Biochemist: The target is the putative SOS-response repressor LexA from Bradyrhizobium.

Target sequence: MNQMSDKAAPGFTPKQGQYLAFIDAYTRVNRRPPAERDIKHYFGVTPPTVHQMILTLERAGFICRTPGASRSIQVLVAPEDLPILQDHYQPVKTSVSRY

Starting nanobody: EVQLVESGGGLVQAGGSLRLFCAASGFISSFYLVAWLRQAPGKRREWVAYILNDGRTNYADSVRDRFTISRDNAKNTVSLQMNSLKPEDTAIYFCAATSRRISSPLGRDEAWDHWGQGTQVTVSS

The predicted pose of the binder on its target:
């Protein structure tokens, strides 16, 4: 039984993975979680679409949040299990790339 | 090896209350996440409440405001206070724990490193 030894299939869809990766990256760069409006702007989707995804991630247990509180999202998925965030969705430009 | 043992289950009338306990053989505070899950006859197991190592808690929508999860590090237990019980709360309740951040949805068995054997809760109408 080796299907789980090195690389398990992720328990989240590719789209869910991009949301998780963005929330993680945003939080690391900005030292606070994104608001739903930050997520909306990054993915170019509607506010109900963002909110429904947040509820879906919470029900699966991939995030924890305080309902009604802005910027309360905590990603519960280990960073090494998160996918690479797509380039056109990167949350922050880095000064390192200027060289 | 860490062992988890649930207790406190039983028969209760609708509208009543029960308190479940999960006792650990190791330090309960060393887990990243401790949860209560339940499985009703013919249904998939679902998480109902969890507590993180930093004390944050969360609840499934079906039990929010009726159930309270707590950790007592001195007694090395996690408990679930269940108020306003409904017949649909009838299930086997399991305590589960993991020392790692998750890599699978919390409803899947592989999300958890340790499981108790379960305690039956039956809510009569």
């Amino acid at each position: 039984m080796n299907q789980m030894s090195d690389k398990a299939a992720p328990g989240f869809t590719p789209k869910q993975g991009q949301y998780l990766a963005f929330i993680d990256a945003y939080t690391r760069v900005n030292r606070r979680p994104p608001a739903e409006r930050d997520i909306k702007h990054y993915f170019g989707v509607t506010p109900p679409t963002v909110h429904q995804m947040i509820l879906t991630l919470e029900r699966a247990g991939f995030i924890c949040r305080t309902p009604g509180a802005s910027r309360s999202i905590q990603v519960l998925v280990a960073p090494e299990d998160l996918p690479i965030l797509q380039d056109h969705y990167q949350p922050v430009k880095t000064s390192v790339s200027r060289y | 090896e860490v062992q988890l043992v649930e207790s406190g289950g039983g028969l209760v009338q609708a509208g009543g209350s029960l308190r479940l306990f999960c006792a650990a053989s190791g330090f309960i505070s060393s887990f990243y996440l401790v949860a209560w899950l339940r499985q009703a006859p013919g249904k998939r197991r679902e998480w109902v409440a969890y507590i993180l190592n930093d004390g944050r808690t969360n609840y499934a929508d079906s039990v929010r405001d009726r159930f309270t999860i707590s950790r007592d590090n001195a007694k090395n237990t996690v408990s679930l206070q269940m108020n306003s019980l409904k017949p649909e709360d009838t299930a086997i309740y399991f305590c589960a724990a993991t020392s790692r951040r998750i890599s699978s949805p919390l409803g899947r068995d592989e999300a958890w490193d340790h499981w108790g054997q379960g305690t039956q809760v039956t809510v009569s109408s």

Structural biologist: All structures and outcomes here are computed predictions, untested by experiment.

Biochemist: Numbering each chain sequentially, what does P105S do in the binder's CDR3?

Structural biologist: P105 rests against target G11 and F62. The prediction is essentially level, so the starting design remains our reference. Serine keeps F62 but loses G11, and contacts gained elsewhere may offset those lost.

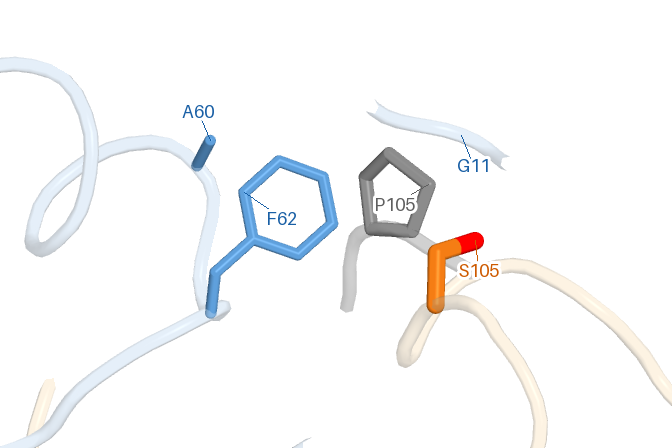
P105S near target G11, A60 and F62, with the old side chain gray, the new one orange and target residues blue. Throughout, dashed lines are the polar contacts of just the one model drawn; the text follows the consensus of the predictions, so the two can differ.

Biochemist: What about S103E, in the same loop?

Structural biologist: S103 grazes target G11 and D81. The variant comes out behind in the prediction, with no reliable placement on the target. Glutamate may be repelled by D81.

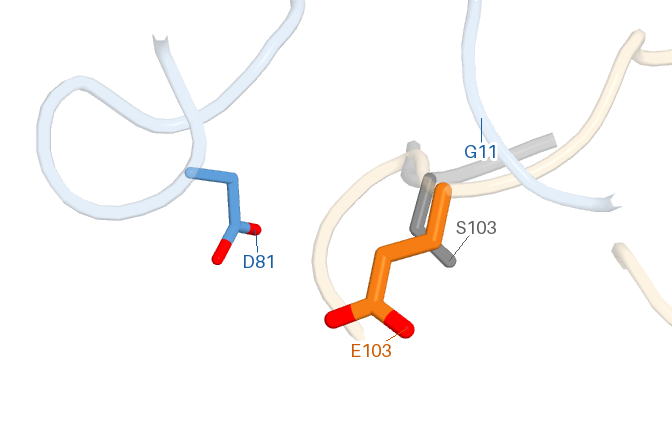
S103E beside target G11 and D81.

Biochemist: And Y32F, in CDR1?

Structural biologist: Y32 only brushes target Q74 and L76. This is a predicted gain and becomes the reference. F32 settles against L76, while binder R56 adds contact with target C64. Removing the hydroxyl probably suits the nonpolar leucine surface.

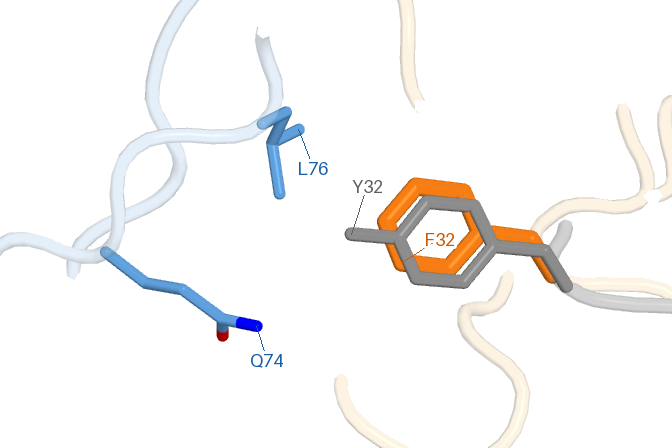
Y32F with target Q74 and L76.

Biochemist: With F32 in place, how does E110S fare?

Structural biologist: E110, in CDR3, has no lasting contact with the target. The substitution brings a predicted loss and leaves the docking uncertain. The contacts don't explain why.

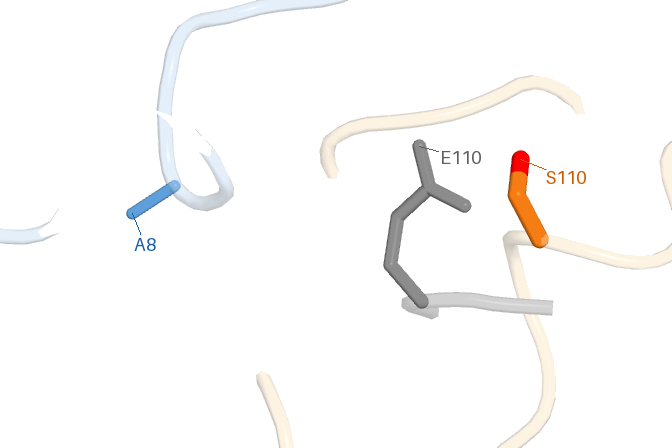
E110S near target A8.

Biochemist: What happens with I102M?

Structural biologist: This CDR3 isoleucine lies against target F62 and L76, and its backbone hydrogen-bonds to those of L76 and A78. Methionine comes out far behind, without a dependable model of the complex. Isoleucine's branched shape may help hold that backbone pairing in place.

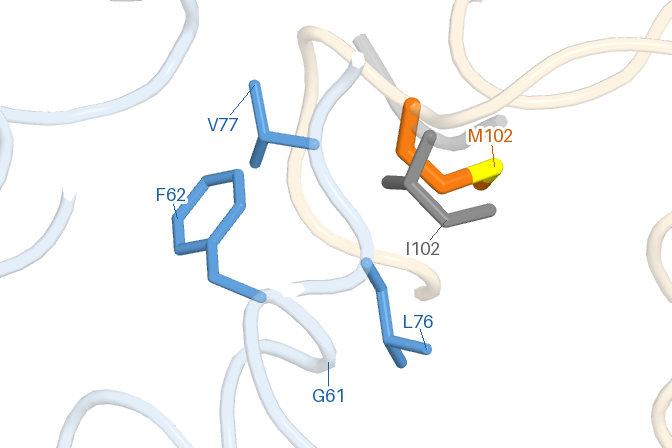
I102M among target G61, F62, L76 and V77.

Biochemist: How about Y50D, in CDR2?

Structural biologist: Y50 lightly touches target I63, C64 and L76. The predicted loss is large, and no trustworthy arrangement emerges. A short, charged side chain is probably a poor cover for this nonpolar patch.

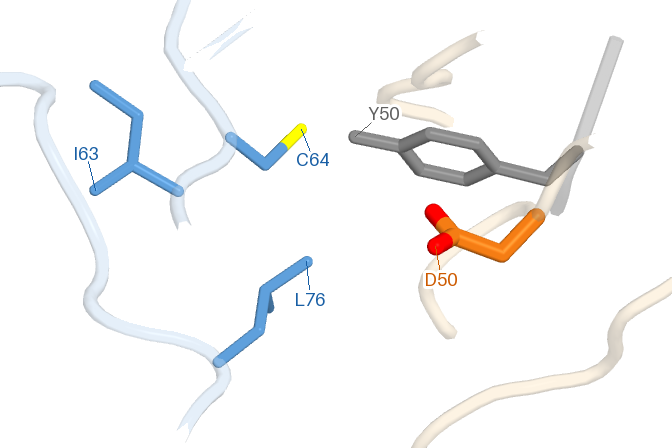
Y50D beside target I63, C64 and L76.

Biochemist: And nearby L52D?

Structural biologist: L52 sits against target C64 and L76. This variant also falls far behind in the prediction and cannot be placed reliably. Burying aspartate there would likely strip water from its charge without offering a partner.

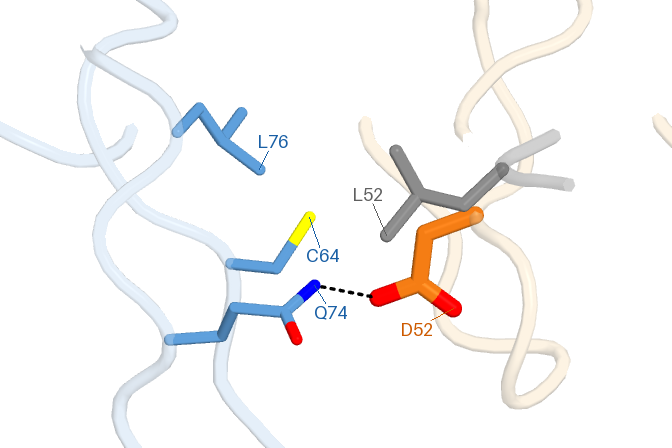
L52D with target C64, Q74 and L76.

Biochemist: Back in CDR3, what does A111D do?

Structural biologist: A111 makes no consistent target contact, yet the result is a large predicted loss, with the docking unresolved. Aspartate might disturb the loop's own fold, though the contacts cannot tell us.

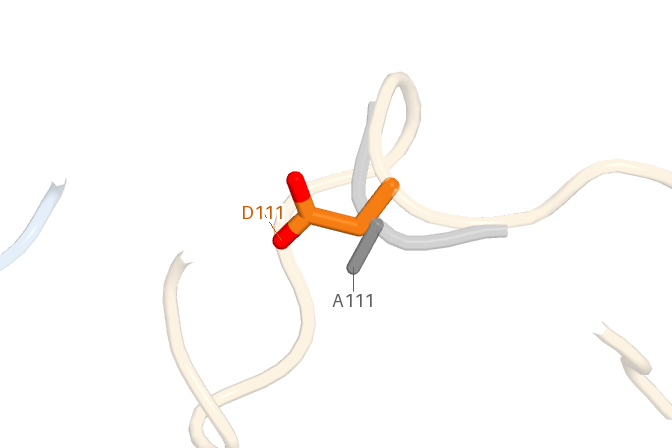
A111D overlaid on the earlier design's pose, with no target residue close enough to draw.

Biochemist: What about P105A?

Structural biologist: The reference's proline still meets target G11 and F62. Alanine comes out behind in the prediction. It retains only F62, although binder I102 picks up target V77. Serine also lost G11 and stayed level in the starting design, so that contact alone is an incomplete explanation.

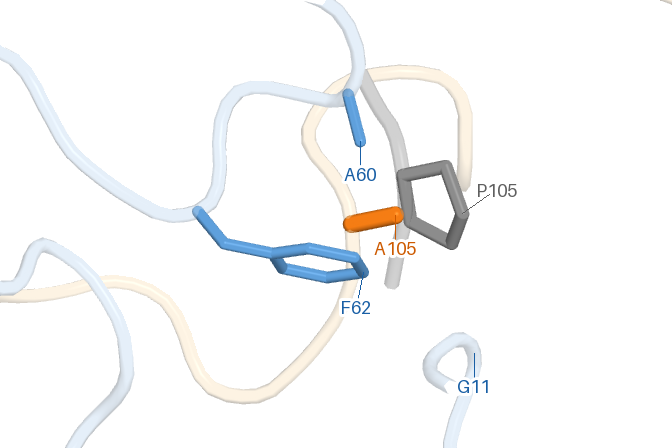
P105A near target G11, A60 and F62.

Biochemist: And P105G?

Structural biologist: Taking the same ring away from target G11 and F62 gives a predicted loss. Glycine hardly reaches F62, and binder I102 loses it, though binder R101 gains target L76. The loop may become too flexible.

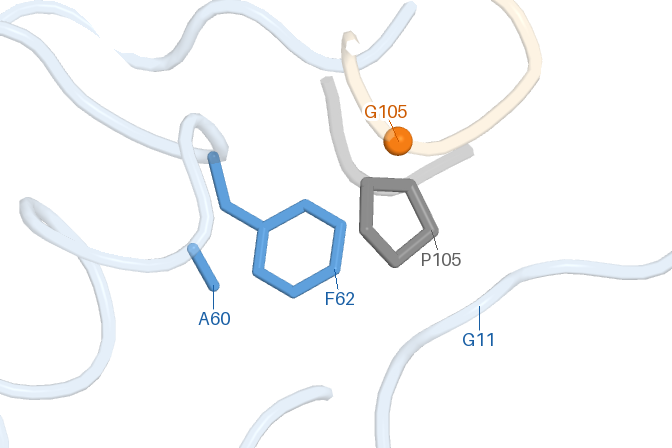
P105G near target G11, A60 and F62.

Biochemist: How does P105D compare?

Structural biologist: Again the proline against target G11 and F62 is replaced, and again the variant comes out behind. Its placement is uncertain, but a charge plausibly fits poorly beside the aromatic ring. Proline stays.

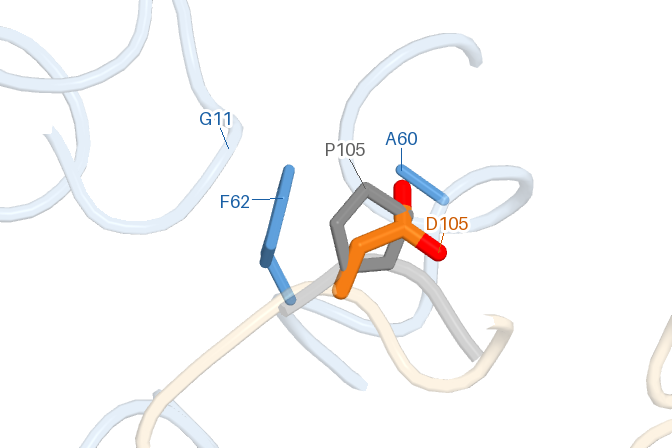
P105D near target G11, A60 and F62.

Biochemist: What does S104F do next door?

Structural biologist: S104 just skims target F62. Phenylalanine brings a large predicted gain, making Y32F+S104F the reference. The ring lies against target G11, binder S103 hydrogen-bonds to target D81, and binder P105 reaches target A60. The larger side chain may seat CDR3 more snugly, outweighing the loss of binder L52's contact with target C64 and binder D61's salt bridge to target R59.

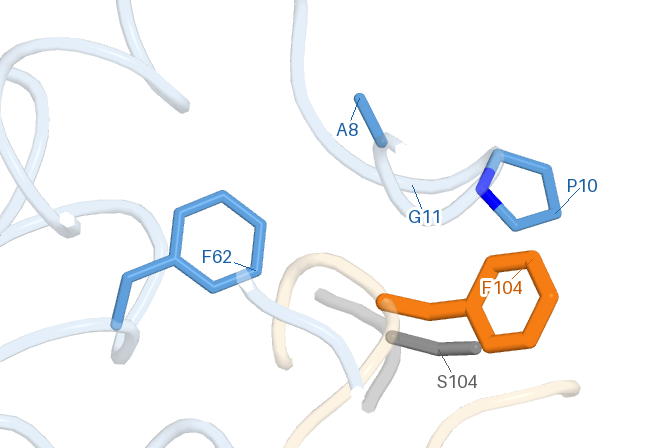
S104F among target A8, P10, G11 and F62.

Biochemist: On that background, what about S103D?

Structural biologist: S103 now bonds to target D81 and pairs backbone to backbone with target G11. Aspartate comes out far behind in the prediction. The backbone bond survives, but the D81 bond goes, as does binder F104's packing against G11. Repulsion from D81 would account for both acidic substitutions here.

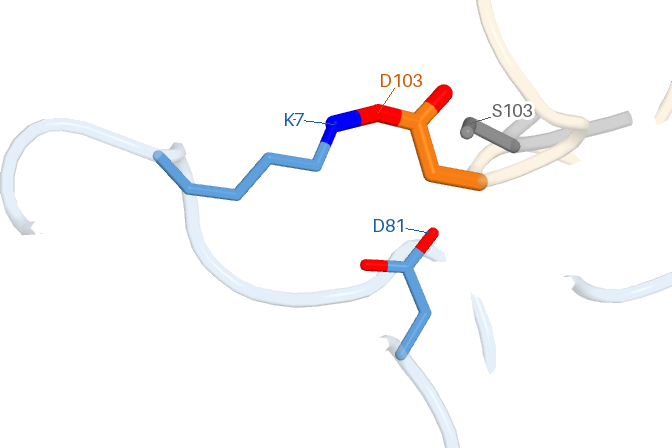
S103D with target K7 and D81.

Biochemist: And E110S, with F104 present?

Structural biologist: E110 still lacks a persistent target contact. This time the variant comes out ahead in the prediction and becomes the reference. Serine makes no steady contact either, but the binder shifts. Its F32 gains target Q74, its L33 gains target L76, and its framework W47 moves from target R59 to G61, while its R56 loses a hydrogen bond to Q74. The effect seems indirect, and apparently depends on F104.

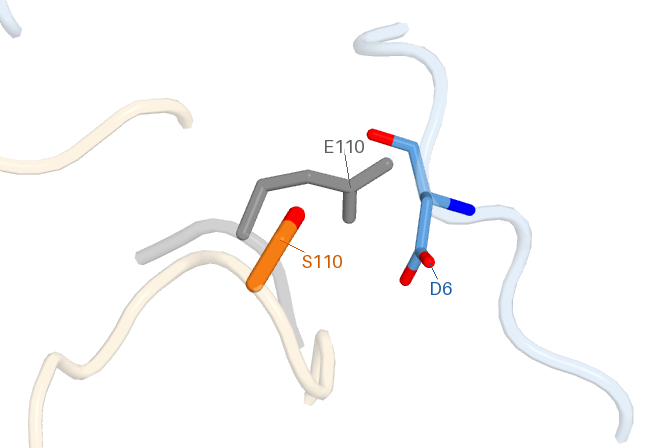
E110S near target D6, with the old binder overlaid on the new pose.

Biochemist: What follows from I102N?

Structural biologist: In this pose, I102 engages target L76 and A78 through backbone hydrogen bonds. Asparagine produces a large predicted loss, with no convincing complex. Both it and methionine could offer the same backbone atoms, which suggests that isoleucine's nonpolar, branched side chain helps position them.

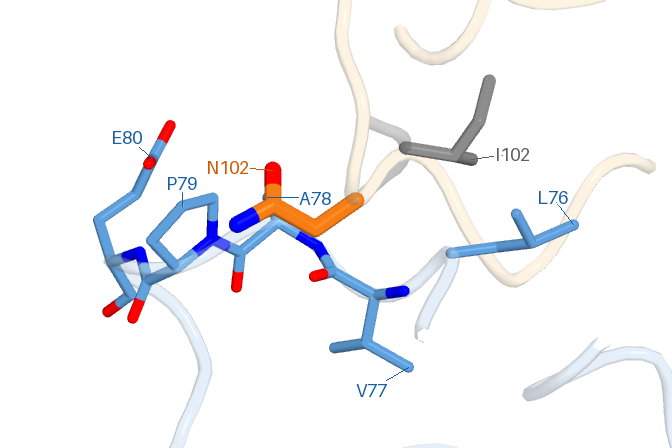
I102N overlaid on the earlier design's pose, beside target L76, V77, A78 and P79.

Biochemist: How does R56H fare in CDR2?

Structural biologist: R56 hydrogen-bonds to the backbone of target S72. Histidine lands far behind in the prediction. It meets target C64 instead, and the binder shifts, regaining some earlier contacts but giving up the packing its F32, L33 and W47 acquired with E110S. Histidine is probably too short to reach S72.

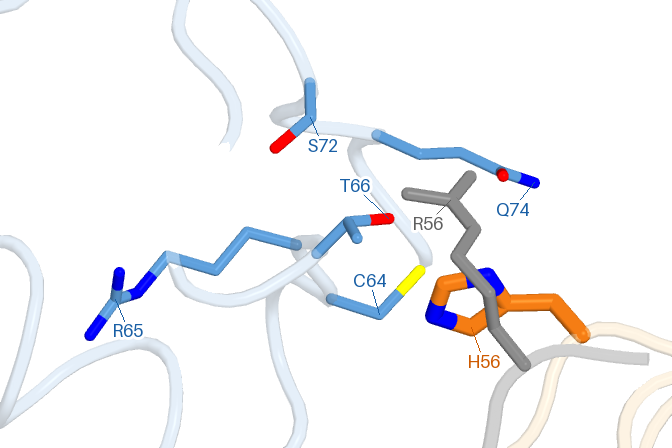
R56H among target C64, R65, T66, S72 and Q74.

Biochemist: And F104G?

Structural biologist: In the reference, F104 nestles against target G61, F62, L76 and V77. The predicted loss is large. Glycine forms a backbone hydrogen bond to target D81, but the ring's packing disappears. Despite gains elsewhere, binder L33 also loses L76 and binder Y50 loses G61, so the ring likely anchors its neighbors too.

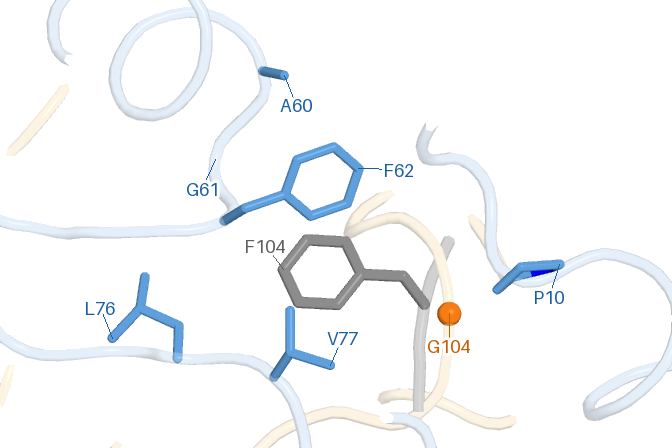
F104G among target G61, F62, L76 and V77.

Biochemist: Which design is best overall?

Structural biologist: Y32F+S104F+E110S, which comes out far ahead of the start and has a confidently predicted interface.

Its sequence is: EVQLVESGGGLVQAGGSLRLFCAASGFISSFFLVAWLRQAPGKRREWVAYILNDGRTNYADSVRDRFTISRDNAKNTVSLQMNSLKPEDTAIYFCAATSRRISFPLGRDSAWDHWGQGTQVTVSS

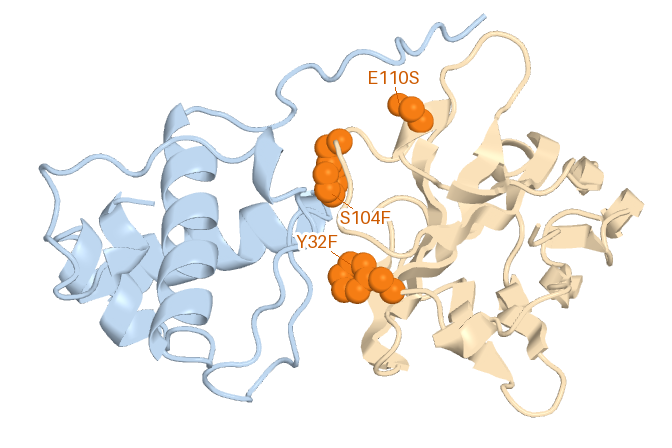
The final complex, with the target pale blue, the binder pale orange and the Y32F+S104F+E110S side chains as orange spheres.

Biochemist: So what does this target want from a binder?

Structural biologist: The predictions favor nonpolar cover for the target surface around F62, C64, L76 and V77, supplied by aromatic rings at binder positions 32, 50 and 104 and leucine at 52. They also favor isoleucine at binder 102, whose backbone pairs with target L76 and A78. Around that core, the binder does best with a small, neutral hydrogen-bond donor at 103 for target D81 and a long arginine at 56 for target S72. Binder R101 forms a modelled salt bridge with target D24, though no substitution tests it.

The predictions disfavor acidic side chains at binder 50, 52, 103, 105 and 111, and glycine at 104 or 105. Nothing tried at 105 improves on proline, and serine at 110 is favored only with F104 in place.